Mutants of an antibody Fv against L-rhamnose mutarotase

The target, L-rhamnose mutarotase from Catenulispora: MRGVLVRVAIHTRLKPEGVTGYEQAHDDIPPEIPELLRAGGCTAWTIWRNGVDLFHLVECEDWEALRAFLADKDDDRAWQARVGVFRDFSLVGGDQPLPMIFELPEG

The starting Fv: VH: QVQLVQSGAEVKKPGSSVKVSCKASGGTFRVHFVHWVRQAPGQGLEWMGEIFPKFRVTDYNQRFKGRVTITADESTSTAYMELSSLRSEDTAVYYCARTTDDLSQHGLAIWGQGTLVTVSS VL: DIVMTQTPLSLSVTPGQPASISCRSSQSLVDSAGKTYLHWYLQKPGQSPQLLIYEASNRASGVPDRFSGSGSGTDFTLKISRVEAEDVGVYYCMQSKKNPRTFGQGTKLEIK

The predicted pose of the binder on its target:
């Protein structure tokens, strides 16, 4: 039985010199990472980039549950460490869901 | 505060199965792994496996070779551990345990009171 | 499986004196981000285990500051600066880096 999906928007940032490496890492993402995401109820994860800024749109059953599930997994920790070298962690509020301020009503 | 309350002691014959329950109260259940750990009389602690209740994803200690099954029921905030094909060396106290709600803390901070399972002919 | 080895297995201490317990793992318990997956528990007679130290050096809520943990990689130490009567029990280290999670054999602490 499919649960109700939620959409989560997240803003993260890269070091200027990390843009290429970050993108290359995602071209070669270990197959166990998508498998973990699906096991944790994630149905879509899309990342857009403007300069050093990354915008994530995540569709999942429960964002808090997904984060808690992944936090236990050594494979995910290793992946986050690998891509983390490219990230700028000085961004205040990074990795936290952004508030939704408008959604176009259905017609 | 989170509490884990387990089902009562059981006496079982070799070859049978036992199912121990672990009911959580006073906190979130669905988004925390529940772990099962056992302790034979006079012995140390042995991890048996875990479940993530929301997604019902499990992982087991291979030492038990498929004799252990861990399940969870979100609606009752209860995890279960079933051990089949019981042997006398399975006589032990069985604990459930989990972390706090703080995801940055990875230690098992919350423990049930334990359930004694005695396997004797 | 990661093997956890504790020393000593038994310790007899005069009240007010310090105690030290060592735990060694067969593999590093530090991940690539520098987080350490080693925890210490006390099991008092007749009770469930209770968490004392998480992630090598952090005291769990409500644990007195006479308990401290240190170490990195594969070698870890739990210290009690002044042992009290209520500290009697069996101390276990446990790793949470990889499944199956594994415990040391335990160190029984007694009061002389």
């Amino acid at each position: 039985m499919r649960g109700v999906l939620v959409r989560v928007a997240i803003h993260t940032r890269l070091k200027p010199e990390g843009v290429t490496g970050y993108e290359q890492a995602h071209d070669d993402i270990p197959p166990e990472i998508p498998e973990l995401l699906r096991a944790g109820g994630c149905t879509a994860w899309t990342i857009w980039r403007n300069g050093v800024d990354l915008f994530h749109l995540v569709e999942c059953e429960d964002w808090e549950a997904l984060r808690a599930f992944l936090a236990d997994k050594d494979d995910d920790r290793a992946w986050q460490a690998r891509v983390g070298v490219f990230r700028d962690f000085s961004l205040v509020g990074g990795d936290q869901p952004l508030p939704m301020i408008f959604e176009l009503p259905e017609g | 505060q989170v509490q884990l309350v387990q089902s009562g002691a059981e006496v079982k014959k070799p070859g049978s199965s036992v199912k121990v329950s672990c009911k959580a109260s006073g906190g979130t259940f669905r988004v925390h792994f529940v772990h099962w750990v056992r302790q034979a009389p006079g012995q140390g602690l042995e991890w048996m496996g875990e479940i993530f209740p929301k997604f019902r994803v499990t992982d087991y200690n291979q030492r038990f070779k498929g004799r252990v099954t861990i399940t969870a029921d979100e609606s009752t905030s209860t995890a279960y551990m079933e051990l089949s094909s019981l042997r006398s060396e399975d006589t032990a106290v069985y604990y459930c345990a989990r972390t706090t709600d703080d995801l940055s803390q990875h230690g098992l901070a919350i423990w049930g009171q334990g359930t004694l399972v005695t396997v004797s002919s | 499986d990661i093997v956890m080895t504790q020393t000593p297995l038994s310790l007899s201490v005069t009240p007010g004196q310090p105690a030290s317990i060592s735990c060694r793992s067969s593999q590093s318990l530090v991940d690539s981000a520098g987080k350490t997956y080693l925890h210490w528990y006390l099991q008092k007679p007749g009770q469930s285990p209770q968490l004392l130290i998480y992630e090598a050096s952090n005291r769990a809520s409500g644990v007195p500051d006479r308990f401290s943990g240190s170490g990195s990689g594969t070698d870890f130490t739990l210290k009690i600066s002044r042992v009290e009567a209520e500290d009697v029990g069996v101390y276990y280290c446990m790793q949470s880096k990889k499944n199956p999670r594994t415990f040391g054999q335990g160190t029984k602490l007694e009061i002389k």

The site is mostly helical. Ala65, Ala68 and Phe69 offer a nonpolar surface near Gly40, while Asp62, Asp72, Asp74 and Arg77 supply charges. Antibody residues are labelled heavy or light and numbered sequentially along each chain; unlabelled residues belong to the target.

All structures and binding changes here are computed predictions, with none measured in the lab. Each mutant is made from and compared with the reference, meaning the best design so far, and only an improvement replaces it.

Q: Should I prioritize light S96T?

A: No particular reason; predicted binding is about the same. Light Ser96, in CDR-L3, only grazes Arg77. Threonine adds a methyl group, and a backbone hydrogen bond to Arg77 appears without a clear benefit.

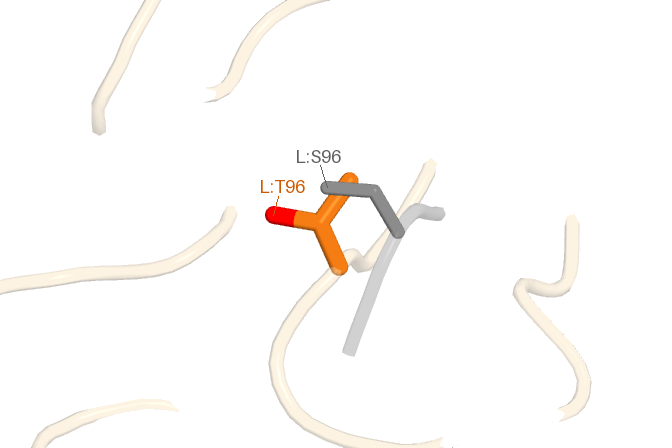
Light S96T, with the old side chain gray and the new one orange; target residues, otherwise blue, are too distant to be drawn. Dashes in these pictures mark polar contacts in a single prediction; the text follows the consensus of the predictions, so the two can differ.

Q: Does heavy F33H with heavy F55Q reduce binding?

A: Yes, predicted binding falls sharply. Heavy Phe33 rests against Phe69 and Asp72, and heavy Phe55 covers Gly40, Gly41, Ala65 and Phe69. The mutant cannot be placed reliably on the target. Polar replacements probably suit this largely nonpolar patch poorly, though neither mutation can be blamed alone.

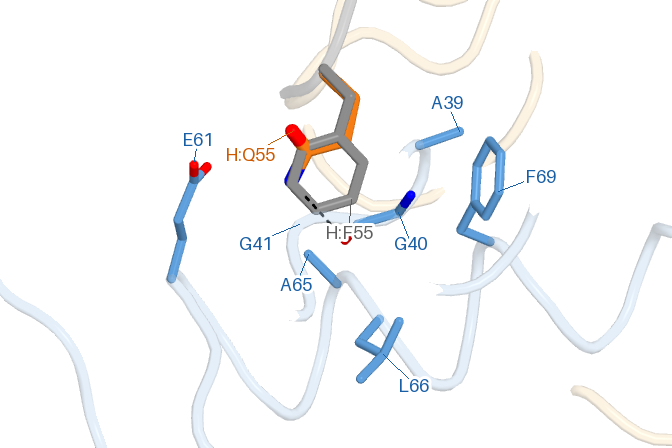
Heavy F55Q, shown with target residues including Gly40, Gly41, Ala65 and Phe69.

Q: True or false: light S32A would favor binding.

A: True, in the prediction, and it joins the reference. Light Ser32, in CDR-L1, brushes Arg77, Ala78 and Ala81; alanine brushes only Ala81. Shedding a hydroxyl beside a nonpolar residue may help, but such faint contacts explain little.

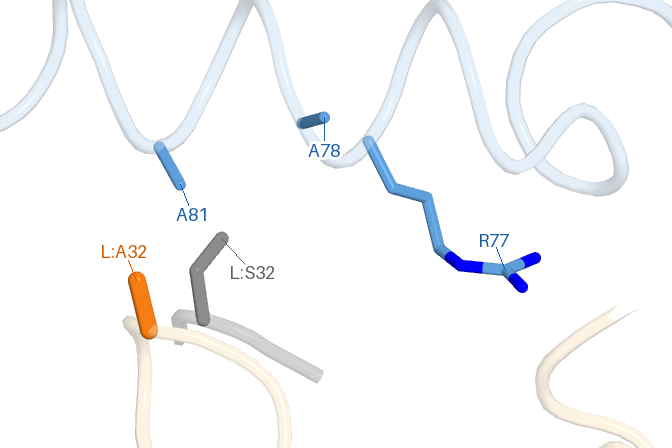
Light S32A beside target Arg77, Ala78 and Ala81.

Q: On this new reference, is light S96T better, worse or the same?

A: About the same, as modelled. Serine skims Arg77, while threonine makes no lasting target contact, so little changes at the interface.

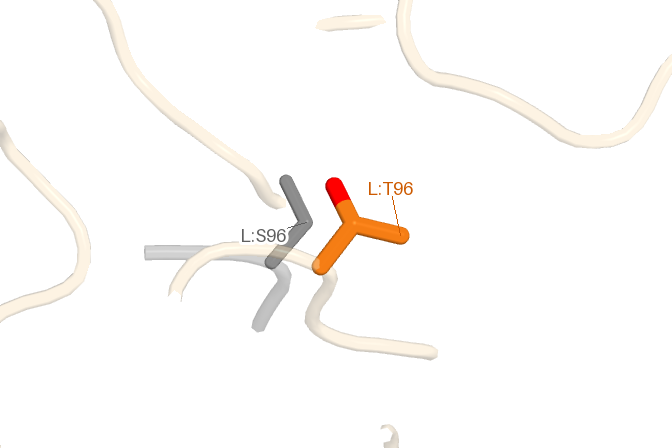
Light S96T, with no target residue near enough to draw.

Q: Should I prioritize heavy F55Y with heavy H106Y?

A: No, deprioritize it; predicted binding falls. Heavy Phe55 lies on the nonpolar patch, and heavy His106 lightly meets Ala71, Asp72 and Arg77. The mutant has no dependable modelled position. An added hydroxyl at the first site or a larger ring at the second could be responsible.

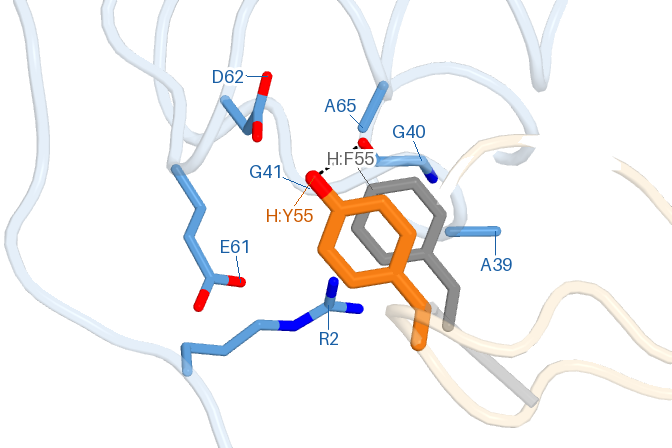
Heavy F55Y, shown with target residues including Gly40, Gly41, Glu61 and Ala65.

Q: Does heavy F33A with heavy F52L reduce binding?

A: Yes, the predicted loss is large. Heavy Phe33 and heavy Phe52 both press on Phe69, the latter also covering Ala65 and Ala68. Without these rings no convincing complex emerges, perhaps because the smaller side chains leave that surface uncovered.

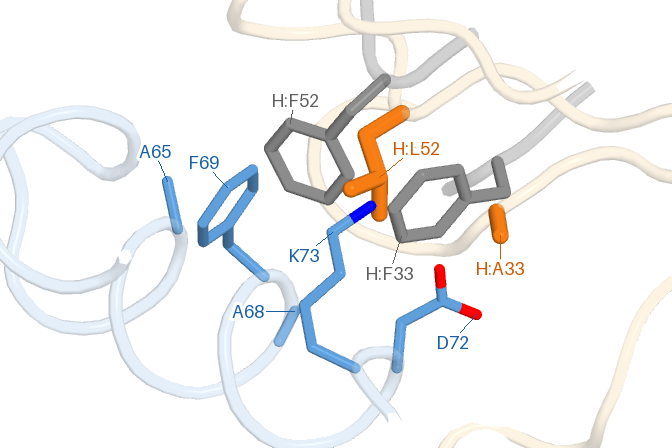
Heavy F33A and F52L with target Ala65, Ala68, Phe69, Asp72 and Lys73.

Q: True or false: heavy F33I would favor binding.

A: False; it is predicted to disfavor binding. Isoleucine keeps the Asp72 contact but loses Phe69, and new packing of heavy Val31 on Ala68 does not compensate. This single mutation suggests that the ring's shape and reach matter beyond its hydrophobicity.

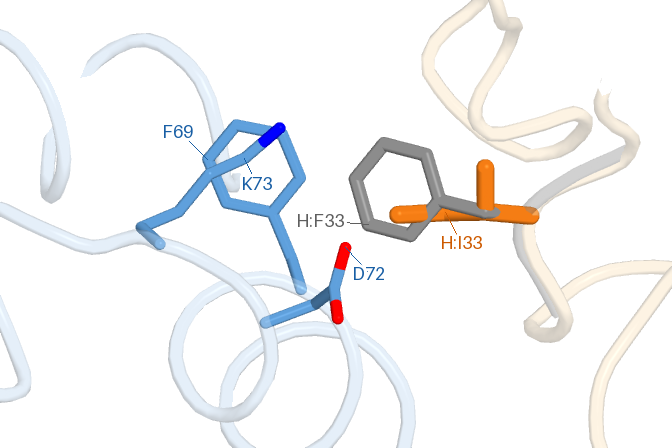
Heavy F33I with target Phe69, Asp72 and Lys73.

Q: Is light K97E better, worse or the same as the reference?

A: About the same in predicted binding. Glutamate keeps the backbone hydrogen bond to Arg77 and adds a salt bridge to it, while light Lys98 pairs with Asp74. The cost of drawing these charges out of water may cancel their attraction.

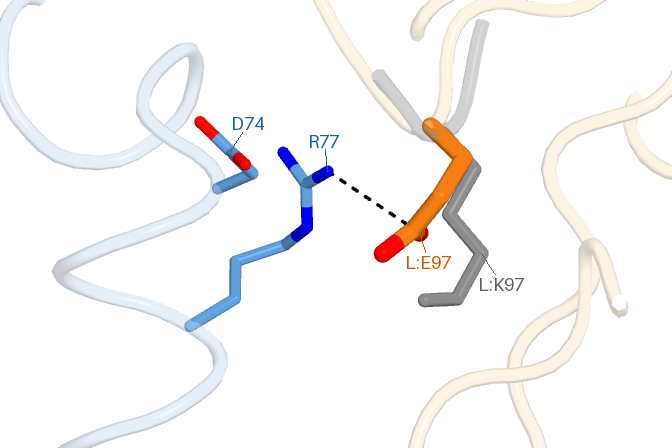
Light K97E with target Asp74 and Arg77.

Q: Should I prioritize light K98Q?

A: No particular reason; computed binding is essentially unchanged. In the reference, light Lys98 hardly reaches Asp74, and glutamine finds no steady partner. This charge appears dispensable.

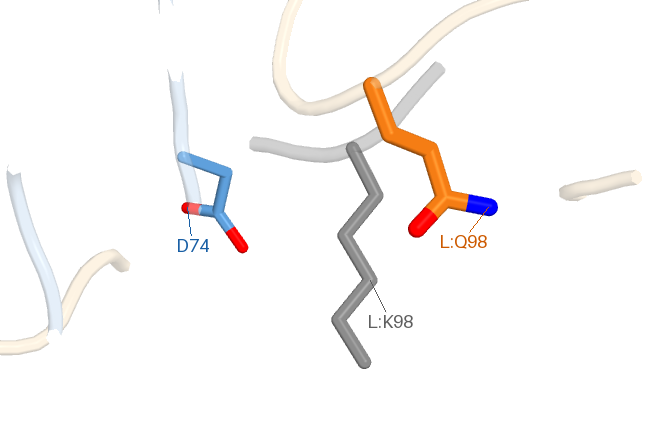
Light K98Q near target Asp74.

Q: Does heavy V31W reduce binding?

A: Yes, it is predicted to reduce it greatly. Heavy Val31, in CDR-H1, sits against Ala65. With tryptophan the antibody's placement becomes uncertain, plausibly because the bulky indole cannot fit so close to the helix.

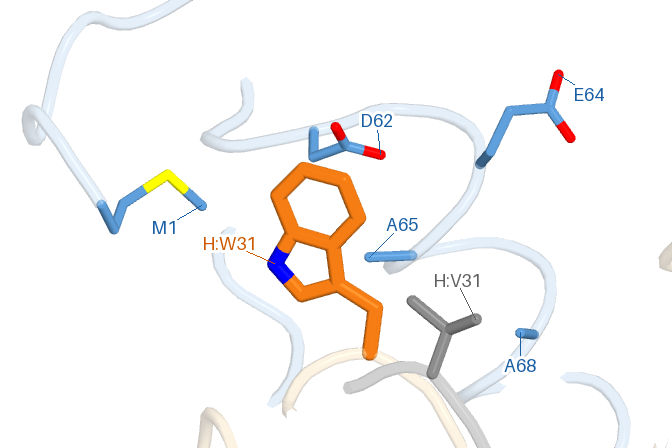
Heavy V31W, shown with target residues including Asp62, Glu64, Ala65 and Ala68.

Q: True or false: heavy T99K would favor binding.

A: True; predicted binding rises, and the mutation is kept. Heavy Thr99, in CDR-H3, has no stable target contact, whereas the longer lysine packs against Asp72 and forms a salt bridge with it. The close approach of negative heavy Glu50 to Asp72 also disappears, so better charge matching is a likely cause. Elsewhere, heavy Lys54 gains packing on Asp62 and Ala65, and light Ser96 gains a backbone hydrogen bond to Arg77. Heavy Phe52 loses Ala65, and light Tyr37 loses its hydrogen bond to Arg77.

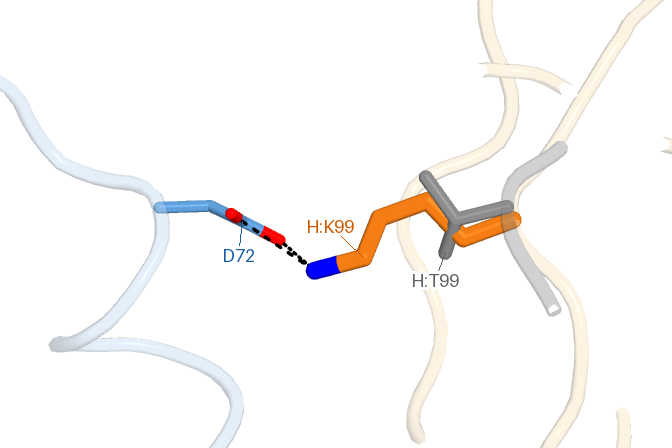
Heavy T99K with target Asp72.

Q: Is heavy K54L better, worse or the same as the reference?

A: About the same, by prediction. Heavy Lys54, in CDR-H2, lies along Asp62 and Ala65, while leucine just grazes Ala65. The lysine's packing therefore seems to contribute little.

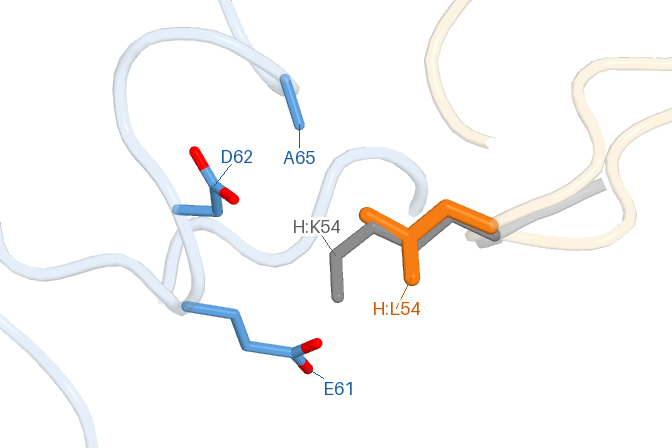
Heavy K54L with target Glu61, Asp62 and Ala65.

Q: Should I prioritize light A32W with light S96W?

A: No particular reason; expected binding stays level. Light Ala32 by now packs against Ala81, and tryptophan extends that contact to Arg82. Light Trp96 retains the backbone hydrogen bond to Arg77. There seems to be room for both rings, but no net reward.

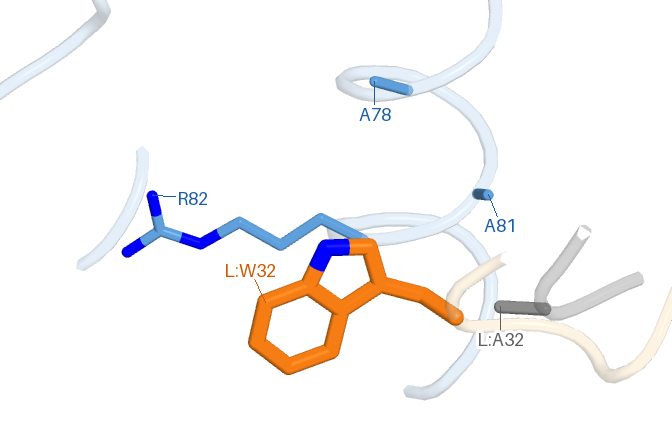
Light A32W with target Ala78, Ala81 and Arg82.

Q: With heavy Lys99 in place, does light S96T reduce binding?

A: No, it increases predicted binding and enters the reference. Serine and threonine both make the backbone hydrogen bond to Arg77, but light Arg101 gains a hydrogen bond to the backbone of Asp72. Since this mutation is neutral on the earlier references, its benefit may be indirect and depend on the arrangement around heavy Lys99.

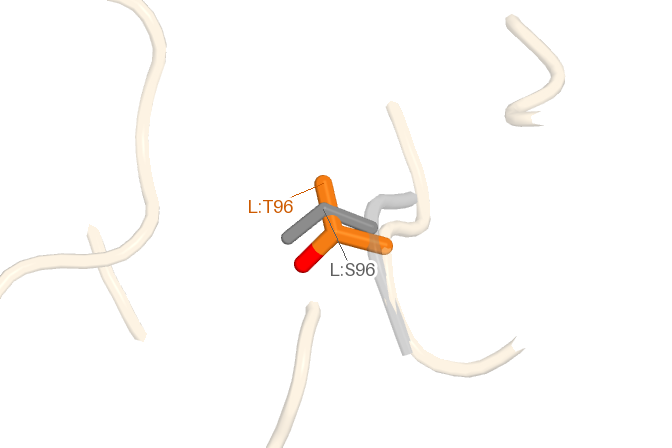
Light S96T, with no target residue within drawing range.

Q: True or false: heavy V31I with heavy L108F would favor binding.

A: True, as computed, and both are carried forward. Heavy Ile31 keeps Ala65 and also reaches Glu64, suggesting room for modest growth, though not for tryptophan. Neither leucine nor phenylalanine at heavy position 108 holds a target contact, so any effect there is probably indirect. The two contributions cannot be separated.

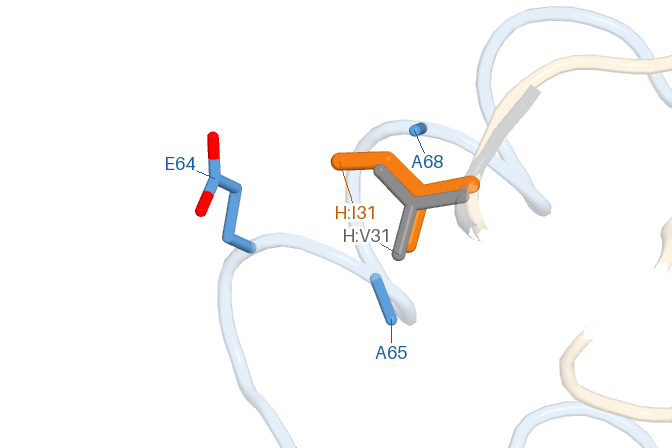
Heavy V31I with target Glu64, Ala65 and Ala68.

Q: Is light Y37H better, worse or the same as the reference?

A: Predicted binding is about the same. Tyrosine lies against Arg77, which the smaller histidine scarcely reaches. Among other shifts, heavy Arg30 gains a salt bridge to Glu64, heavy His106 loses its hydrogen bond to Arg77, and heavy Glu50 again nears Asp72. Gains and losses may balance.

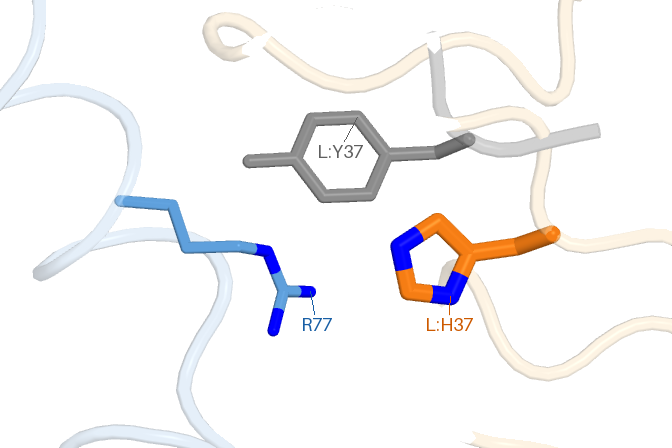
Light Y37H with target Arg77.

Q: Should I prioritize heavy L103E?

A: No particular reason; modelled binding holds. Heavy Leu103 packs against Arg67 and Ala68, and glutamate trades this for a salt bridge with Arg67. Arginine offers both a hydrocarbon stem and a charged tip, which may explain why either partner serves.

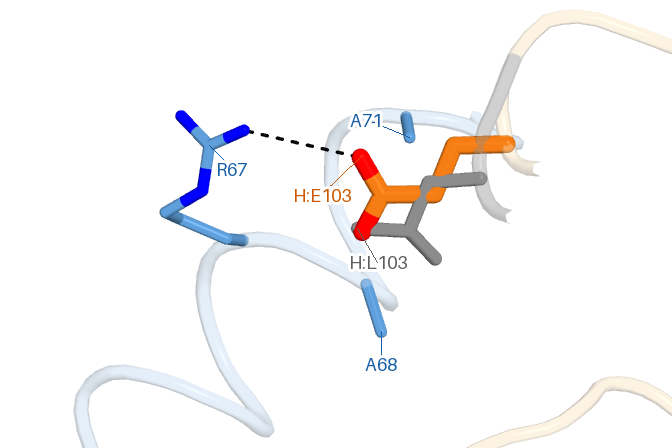
Heavy L103E with target Arg67, Ala68 and Ala71.

Q: Does light Y37W with light R101K reduce binding?

A: Yes, predicted binding drops. Light Trp37 still rests on Arg77, but light Lys101 loses the arginine's salt bridge to Asp74 and hydrogen bond to the Asp72 backbone, along with its like-charge approach to Arg77. Light Asp31 nears the similarly negative Asp74, packing on Ala81 thins, and heavy His106 loses its bond to Arg77. Lysine's shorter reach is a plausible cause, though neither mutation is tested alone.

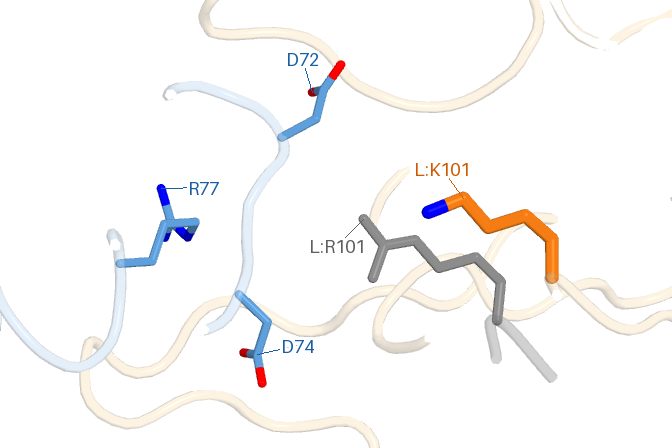
Light R101K with target Asp72, Asp74 and Arg77.

The best design carries heavy V31I, T99K and L108F with light S32A and S96T. Its predicted binding is far better than that of the start, and its interface is modelled with moderate confidence.

Its sequence: VH: QVQLVQSGAEVKKPGSSVKVSCKASGGTFRIHFVHWVRQAPGQGLEWMGEIFPKFRVTDYNQRFKGRVTITADESTSTAYMELSSLRSEDTAVYYCARKTDDLSQHGFAIWGQGTLVTVSS VL: DIVMTQTPLSLSVTPGQPASISCRSSQSLVDAAGKTYLHWYLQKPGQSPQLLIYEASNRASGVPDRFSGSGSGTDFTLKISRVEAEDVGVYYCMQTKKNPRTFGQGTKLEIK

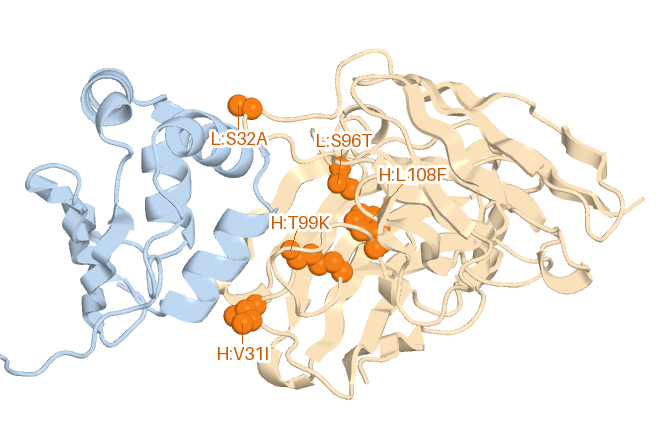
The final complex, with the target pale blue, the antibody pale orange and side chains that differ from the start as orange spheres.

For this target, the predictions favor aromatic rings around Phe69, most clearly heavy Phe33, with heavy Phe52 and heavy Phe55 tested only in paired mutations. They favor a medium aliphatic side chain at heavy position 31 against Ala65, and a lysine at heavy position 99 opposite Asp72. Light Ala32 suits Ala81, light Thr96 helps once that lysine is present, and light Arg101 appears worth keeping for Asp72 and Asp74.

The predictions argue against tryptophan at heavy position 31 and against making the phenylalanine cluster smaller or more polar. Heavy positions 54 and 103 and light positions 97 and 98 tolerate the substitutions tried, but extra salt bridges to Arg67 or Arg77 bring no expected gain.